# Substitutions in a nanobody against the ferric uptake regulation protein

The site on the ferric uptake regulation protein from Bacillota poses a mixed chemical problem: flexible, positively charged lysines and arginines lie among small polar groups and hydrophobic patches, spread over helices and loops. The binder is a nanobody that meets this surface with its complementarity-determining regions (CDRs) and part of its framework.

Target sequence: MKRKSSKQRDMILNYLKTIDGHVTAEEVFKNMNEDGNKISLATVYRNLNILVEMNEIKKIAHPVEGYQYDKTSHPHYHLHCVRCDRILDLDIPYMEEWNHQMEAQTGLLIRTHNMMAEGICKDCLKKEKQ

Starting nanobody: QVQLVESGGGLVQAGGSLRLSCAASGATFVFDDMTWFRQAPGKEREFVAAVDWDGSDITYLPSVKGRFTISRDNAKNTVYLQMSSLKPEDTAVYYCGGIKRDEDDDFSEKEYWGQGTQVTVSS

Computed backbone of the complex, before any changes:
Amino acid sequence: MKRKSSKQRDMILNYLKTIDGHVTAEEVFKNMNEDGNKISLATVYRNLNILVEMNEIKKIAHPVEGYQYDKTSHPHYHLHCVRCDRILDLDIPYMEEWNHQMEAQTGLLIRTHNMMAEGICKDCLKKEKQ
Amino acid sequence: QVQLVESGGGLVQAGGSLRLSCAASGATFVFDDMTWFRQAPGKEREFVAAVDWDGSDITYLPSVKGRFTISRDNAKNTVYLQMSSLKPEDTAVYYCGGIKRDEDDDFSEKEYWGQGTQVTVSS
């Protein structure tokens, strides 16, 4: 169904487009309340859920810290750094052919898949090398 | 002063239904948005559903979509949450919220919250 326009939702989406990485709803809330704005947490959550429903952003489960939001709406892969606990984007293409292979092996309909690798991010690797 | 009071919570078996109500008193205005949030012990507060002033713009948490229905009756200044096919993971305190925006500034909101009502779903 078509959605009514929202200046608050536009501001949230624009903020997310400027971020390199992922953010929590609390970080969005803090950003929305800069420059004398008084935006409620309920408005932030409502609009984040709308943006996810519209496929404008993705909601990502963090193993420890709960949910984060990613401006990239297309399927892609993530790394959980086991040293610093950050979730980072993996810069590799989504492999849709794996969906077809899973369908061929299982007889299921596969609409999408996700992958989260565990490893060590570049920043943590630098610290380990002195 | 404006007060939001939730009712309709309780203990219910899995697969069952409950209808939550949230009545607003002391408001001389129609809320721009009305919302339901929930919070289980040890977990973050979670958005459940929202509805705008005329009831036409509705949003649900994906895990409750198709099972829960939000509605509002502006004449009674009341928002409802019809919950069906309830699961143990729906167990939480459910909070009603209302948002009023300044007519002159869309980025100036005043939020109102109820005290919450307990919903417990047993397996």
């Amino acid at each position: 169904m078509k959605r009514k326009s929202s200046k608050q939702r536009d501001m949230i989406l624009n903020y997310l487009k400027t971020i390199d990485g992922h953010v929590t709803a609390e970080e969005v809330f803090k950003n929305m309340n800069e420059d004398g704005n008084k935006i409620s947490l309920a408005t932030v959550y409502r609009n984040l859920n709308i943006l996810v429903e519209m496929n404008e952003i993705k909601k990502i489960a963090h193993p420890v810290e709960g949910y984060q939001y990613d401006k990239t709406s297309h399927p892609h892969y993530h790394l959980h750094c086991v040293r610093c606990d950050r979730i980072l984007d993996l810069d590799i293409p989504y492999m849709e052919e794996w969906n077809h292979q899973m369908e061929a092996q299982t007889g299921l309909l596969i609409r999408t898949h996700n992958m989260m690798a565990e490893g060590i991010c570049k920043d943590c690797l630098k610290k380990e090398k002195q | 002063q404006v007060q939001l009071v939730e009712s309709g919570g309780g203990l219910v078996q899995a697969g069952g239904s409950l209808r939550l109500s949230c009545a607003a008193s002391g408001a001389t205005f129609v809320f721009d948005d009305m919302t339901w949030f929930r919070q289980a012990p040890g977990k973050e507060r979670e958005f459940v559903a929202a509805v705008d002033w005329d009831g036409s713009d509705i949003t649900y948490l994906p895990s409750v979509k198709g099972r829960f229905t939000i509605s509002r009756d502006n004449a009674k200044n009341t928002v409802y949450l019809q919950m069906s096919s309830l699961k143990p993971e729906d167990t939480a305190v459910y909070y009603c919220g209302g948002i009023k925006r300044d007519e002159d500034d869309d980025f100036s909101e005043k939020e109102y919250w109820g005290q919450g009502t307990q919903v417990t779903v047993s397996s």

All structures and outcomes here are computed predictions, not laboratory measurements. Numbering is sequential along each chain and follows no antibody scheme. Substitutions are always in the binder, and each variant is built on and compared with the baseline, the best design so far.

## Asp33Lys + Phe107Met

Binder Asp33 in CDR1 forms a salt bridge with target Arg46. Phe107 in CDR3 nestles among target Lys7, Gln8, Met11, Asn37 and Ile39.

The variant is predicted to bind the target far worse and has no reliable pose. Lysine probably repels target Arg46, and methionine may fill the ring's space poorly, but the two effects cannot be separated.

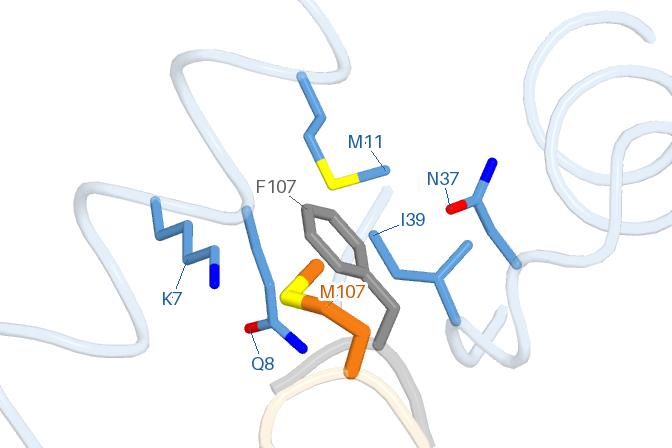
Phe107Met is shown with the old side chain in gray, the new one in orange, and target Lys7, Gln8, Met11, Asn37 and Ile39 in blue. Dashes in these pictures mark polar contacts in a single prediction; only those that persist from model to model count as bonds in the text.

## Asp57Tyr + Glu109Gln

Asp57 in CDR2 pairs with target Arg3. Glu109 in CDR3 hydrogen-bonds to target Ser40 and Thr43, and its backbone bonds to that of target Lys38.

The predicted affinity trails that of the baseline by a wide margin, and the binder's placement is uncertain. Both substitutions remove negative charge facing a basic surface, which may explain the loss.

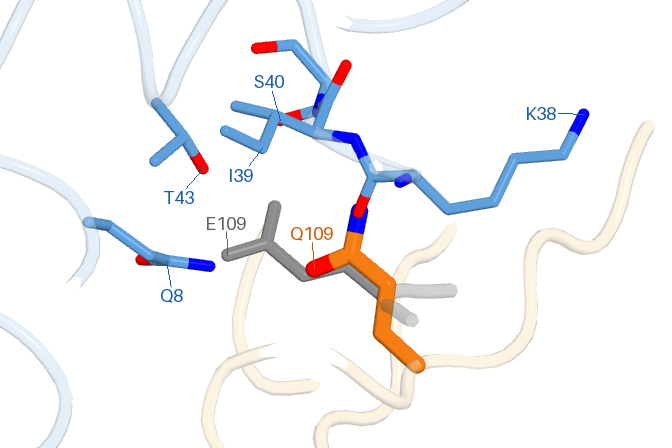
Glu109Gln is shown with target Lys38, Ile39, Ser40 and Thr43.

## Ser56Gly + Asp106Pro + Ser108Asn

Ser56 in CDR2 hydrogen-bonds to target Lys4. In CDR3, Asp106 forms a salt bridge with target Lys7 and a backbone hydrogen bond to target Gln8, while Ser108 grazes target Lys38.

The modelled interface is plausibly more stable, and this variant becomes the baseline. Binder Pro106 keeps the backbone bond but loses the salt bridge, and Gly56 and Asn108 make only glancing contact. The contacts do not explain the gain, although proline may stiffen CDR3 in a useful shape.

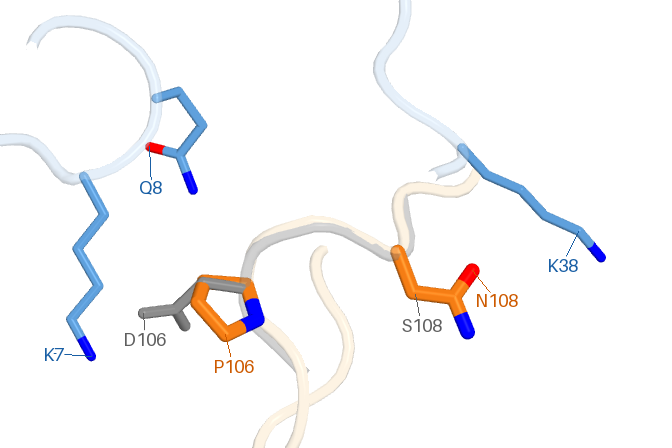
Asp106Pro + Ser108Asn is shown with target Lys7, Gln8 and Lys38.

## Asp54Tyr + Pro106Glu

Asp54 in CDR2 pairs with target Lys4, and the backbone of binder Pro106 bonds to target Gln8.

The model expects binding to fall. Binder Tyr54 finds no lasting contact, while Glu106 keeps the backbone bond and rests on target Lys7 without a salt bridge. Binder Asp33 and Asp52 also lose their bridges to target Arg46 and Lys4. A new hydrogen bond from binder Glu109 to target Gln8 apparently cannot offset this weakened charge network.

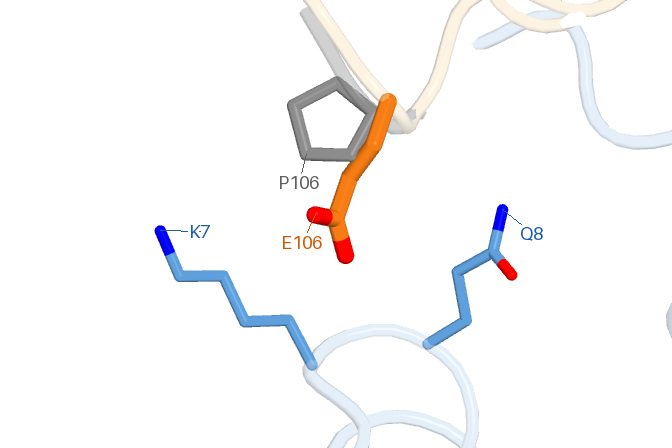
Pro106Glu is shown with target Lys7 and Gln8.

## Gly56Tyr + Arg101Asp + Phe107Arg

Binder Gly56 brushes target Met1 and Lys4. In CDR3, Arg101 lies against target Gln8, and Phe107 occupies the patch around target Met11 and Ile39.

This variant is predicted to bind far worse, with no dependable pose. An arginine in a partly hydrophobic patch beside target Lys7 is a likely liability, although the other substitutions may contribute.

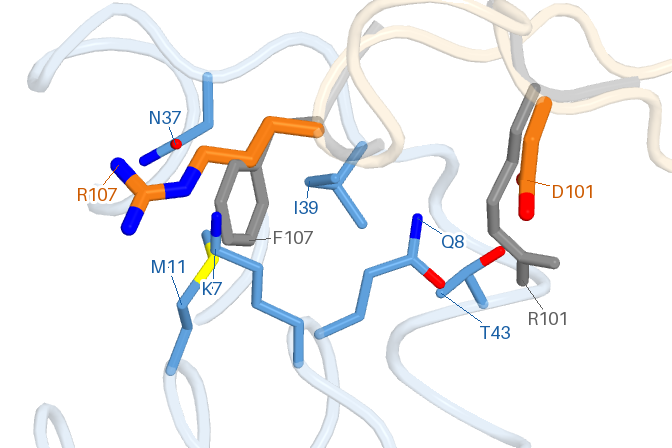
Arg101Asp + Phe107Arg is shown with target Lys7, Gln8, Met11, Ile39 and Thr43.

## Arg101Tyr + Phe107Tyr

Binder Arg101 and Phe107 both touch target Gln8, and the phenyl ring also meets target Met11 and Ile39.

The computed affinity falls far short of the baseline's, and the complex is poorly defined. The space around the ring may not accommodate even an added hydroxyl, or the cost may come from replacing binder Arg101.

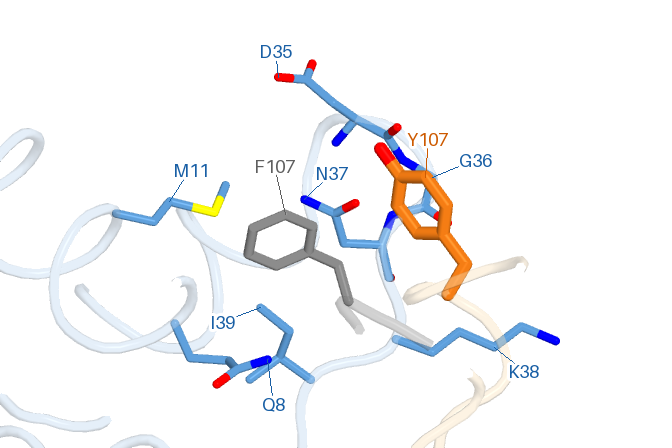
Phe107Tyr is shown with target Gln8, Met11, Asn37 and Ile39, with the variant laid onto the baseline pose.

## Ile99Arg + Arg101Gln

Ile99 in CDR3 lightly touches target Ser40, Ala42 and Thr43, while binder Arg101 leans on target Gln8.

The modelled interface is plausibly much less stable, and no trustworthy pose emerges. A long, charged side chain at binder position 99 may crowd these small target residues, though its effect is not isolated.

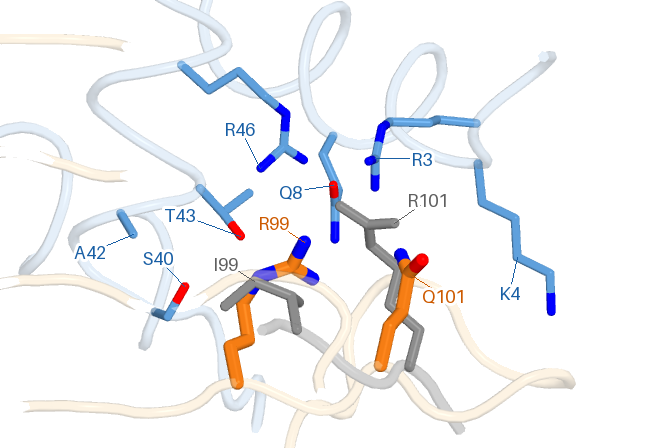
Ile99Arg + Arg101Gln is shown with target Gln8, Ser40, Ala42, Thr43 and Arg46.

## Asp57Tyr + Arg101Thr + Glu109Ile

In this baseline, binder Asp57 bridges target Arg3 and Arg46. Binder Arg101 contacts target Gln8, and binder Glu109 bonds to target Ser40 and Thr43.

The model expects binding to fall sharply and cannot place the binder reliably. Tyrosine cannot replace the charge pairs, and an isoleucine side chain cannot hydrogen-bond, so both CDR2 and CDR3 probably lose an anchor.

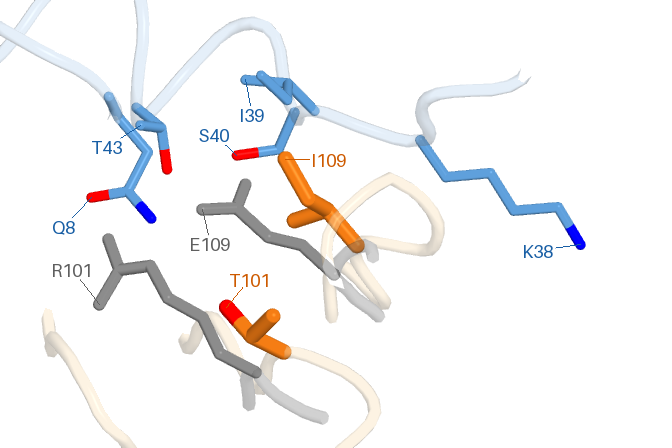
Arg101Thr + Glu109Ile is shown with target Gln8, Lys38, Ser40 and Thr43, with the variant laid onto the baseline pose.

## Thr59Ser + Glu109Asp

Thr59 in CDR2 hydrogen-bonds to target Arg3 and sits against target Asn49 and Ile50. Binder Glu109 reaches target Ser40 and Thr43.

The variant is predicted to bind far worse, and its pose is unresolved. Each substitution keeps the functional group but removes a carbon, which suggests that packing at position 59, reach at position 109, or both matter.

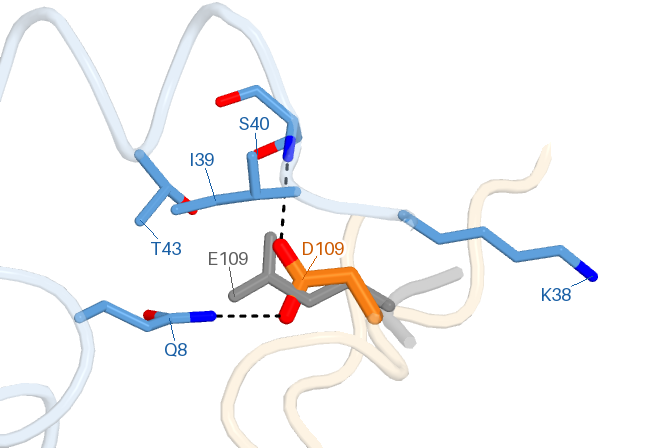
Glu109Asp is shown with target Gln8, Lys38, Ile39, Ser40 and Thr43.

## Asp57Gln + Thr59Trp

Binder Asp57 pairs with target Arg3 and Arg46, while binder Thr59 contacts target Arg3, Asn49 and Ile50.

The expected affinity lags far behind the baseline's, and the binder shifts. Its Gln57 bonds to target Glu53, its Trp59 lies on target Tyr45 and Arg46, and its framework Phe37 leaves target Ala42 and Tyr45. Lost charge and added bulk together may dislodge the original arrangement.

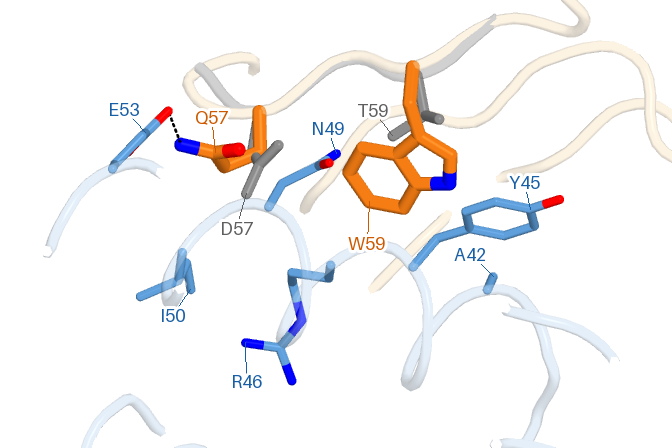
Asp57Gln + Thr59Trp is shown with target Tyr45, Arg46 and Glu53, with the old binder laid onto the new pose.

## Gly56Ser + Asn108Ser + Glu109Asp

Binder Gly56 skims target Met1 and Lys4, and binder Asn108 skims target Lys38. Binder Glu109 engages target Lys38, Ile39, Ser40 and Thr43.

The computed interface is plausibly far less stable. Yet binder Ser56 bonds to target Lys4, Ser108 to the backbone of target Lys38, and Asp109 to target Gln8, Ser40 and Thr43, so the contacts do not explain the loss. Both serines restore starting residues, leaving the shortened acid, shared with Thr59Ser + Glu109Asp, as a suspect that is not tested alone.

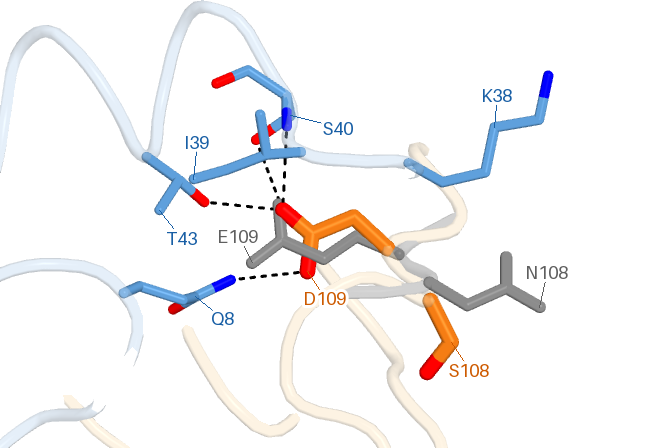
Asn108Ser + Glu109Asp is shown with target Gln8, Lys38, Ser40 and Thr43.

## Ala50Tyr + Asp52Trp + Asn108Trp

In CDR2, Ala50 touches target Arg46 and Asp52 pairs with target Lys4. Binder Asn108 only just reaches target Lys38.

The model expects binding to fall, and the nanobody docks differently. Its Tyr50 meets target Ala42, Tyr45 and Arg46, its Trp52 meets target Arg46 and Asn49, and its Trp108 lies along the target's N-terminus. The large rings probably do not fit the original pose, and their new contacts appear not to compensate.

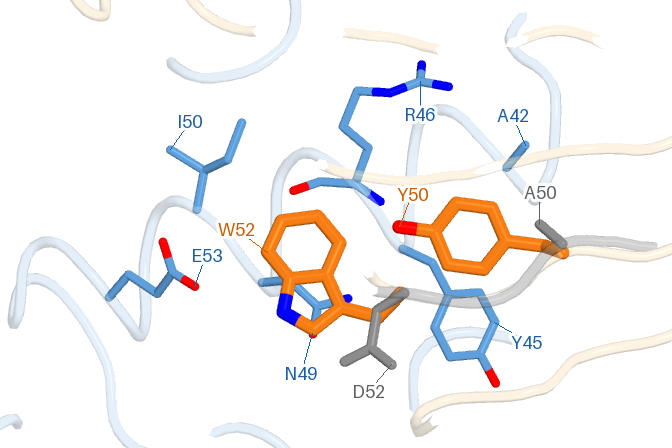
Ala50Tyr + Asp52Trp is shown with target Ala42, Tyr45, Arg46 and Asn49, with the old binder laid onto the new pose.

## Thr35Ile + Val51Trp + Phe107Leu

Thr35 in CDR1 and Val51 in CDR2 make marginal contact with target Ala42 and Arg46, respectively. Binder Phe107 covers the patch around target Met11.

This variant is predicted to bind far worse, without a credible pose. Leucine is hydrophobic but lacks the ring's flat face, and the bulkier residues at positions 35 and 51 may also disturb the nanobody itself.

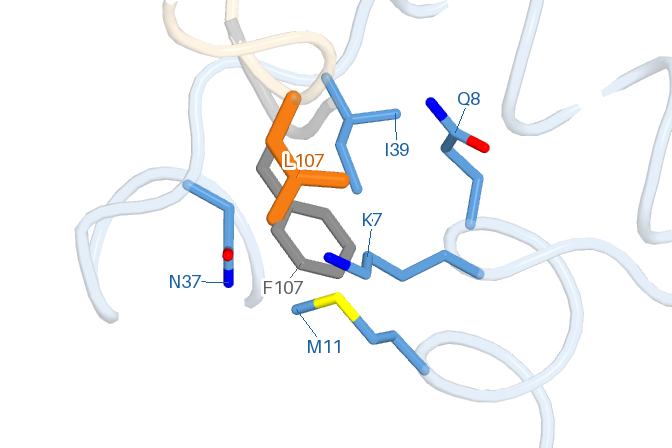
Phe107Leu is shown with target Lys7, Gln8, Met11, Asn37 and Ile39.

## Ile58Tyr + Glu111Asp

Ile58 in CDR2 bonds through its backbone to target Arg3, and Glu111 in CDR3 rests against target Ser40.

The predicted affinity exceeds that of the baseline, and both substitutions are carried forward. Binder Tyr58 keeps the backbone bond and adds contact with target Met1, while the shorter Asp111 gains a hydrogen bond to target Ser40. Either could account for the improvement. Nearby, binder Asp57 gains a bond to the backbone of target Lys4, binder Thr59 trades target Arg3 for Glu53, and binder Glu109 loses its bond to the side chain of target Ser40.

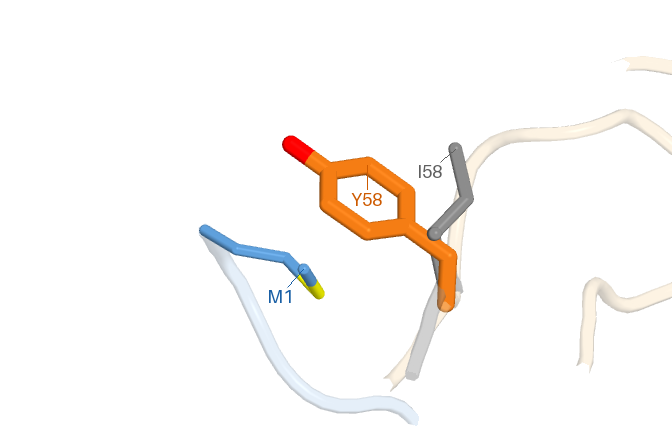
Ile58Tyr is shown with target Met1.

## Thr59Ile + Asp105Asn + Asn108Ser

Binder Thr59 now hydrogen-bonds to target Asn49 and Glu53 and touches target Ile50. In CDR3, Asp105 has no persistent partner and Asn108 grazes target Lys38.

The modelled interface is plausibly more stable, and the variant becomes the baseline. Binder Ile59 fits against target Asn49, Ile50 and Glu53, while Asn105 and Ser108 add no contacts. Isoleucine keeps threonine's branched shape and offers more nonpolar surface, a reasonable explanation, although the CDR3 substitutions may share the credit.

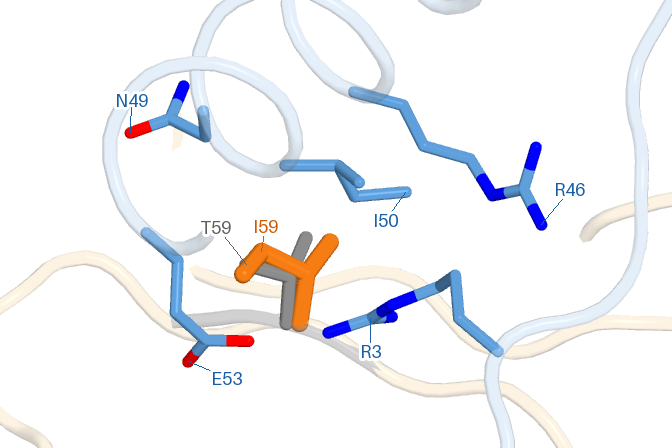
Thr59Ile is shown with target Asn49, Ile50 and Glu53.

## The resulting design

The best design overall carries Ser56Gly + Ile58Tyr + Thr59Ile + Asp105Asn + Asp106Pro + Glu111Asp. Its interface is modelled with confidence, and it is predicted to bind far better than the starting nanobody.

Final sequence: QVQLVESGGGLVQAGGSLRLSCAASGATFVFDDMTWFRQAPGKEREFVAAVDWDGGDYIYLPSVKGRFTISRDNAKNTVYLQMSSLKPEDTAVYYCGGIKRDEDNPFSEKDYWGQGTQVTVSS

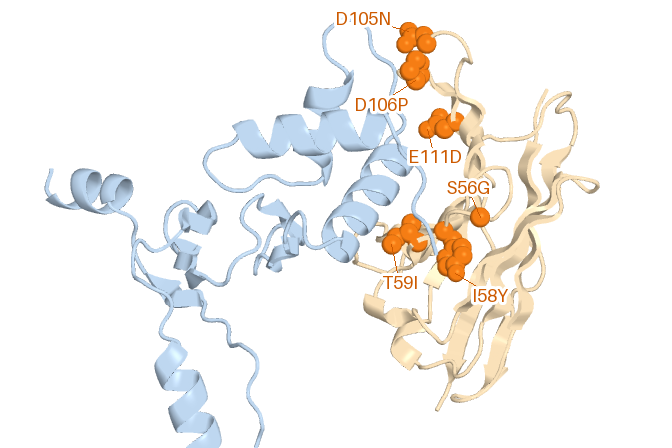
The final complex is shown with the target in pale blue, the binder in pale orange, and the side chains that differ from the start as orange spheres.

## What this target wants from a binder

The predictions favor an acidic cluster, with binder Asp33, Asp52, Asp54 and Asp57 facing target Arg3, Lys4 and Arg46. In CDR3 they favor Phe107 on the patch around target Met11, a full-length Glu109 beside target Ser40 and Thr43, and Arg101 against target Gln8. Binder framework residues Phe37, Phe47 and Trp113 cover the target helix bearing Ala42 and Tyr45, and binder Lys65 pairs with target Glu53, though none of these is varied.

Predicted gains accompany adjustments around this core: glycine at binder position 56, tyrosine at 58, a branched hydrophobic residue at 59, proline at 106 and a short hydrogen-bond acceptor at 111. Because substitutions always come in groups, these single-position preferences remain inferences. The predictions argue against removing the clustered acids, shortening or neutralizing binder Glu109, replacing binder Arg101 or Phe107, and placing large rings at binder positions 50, 52 or 59.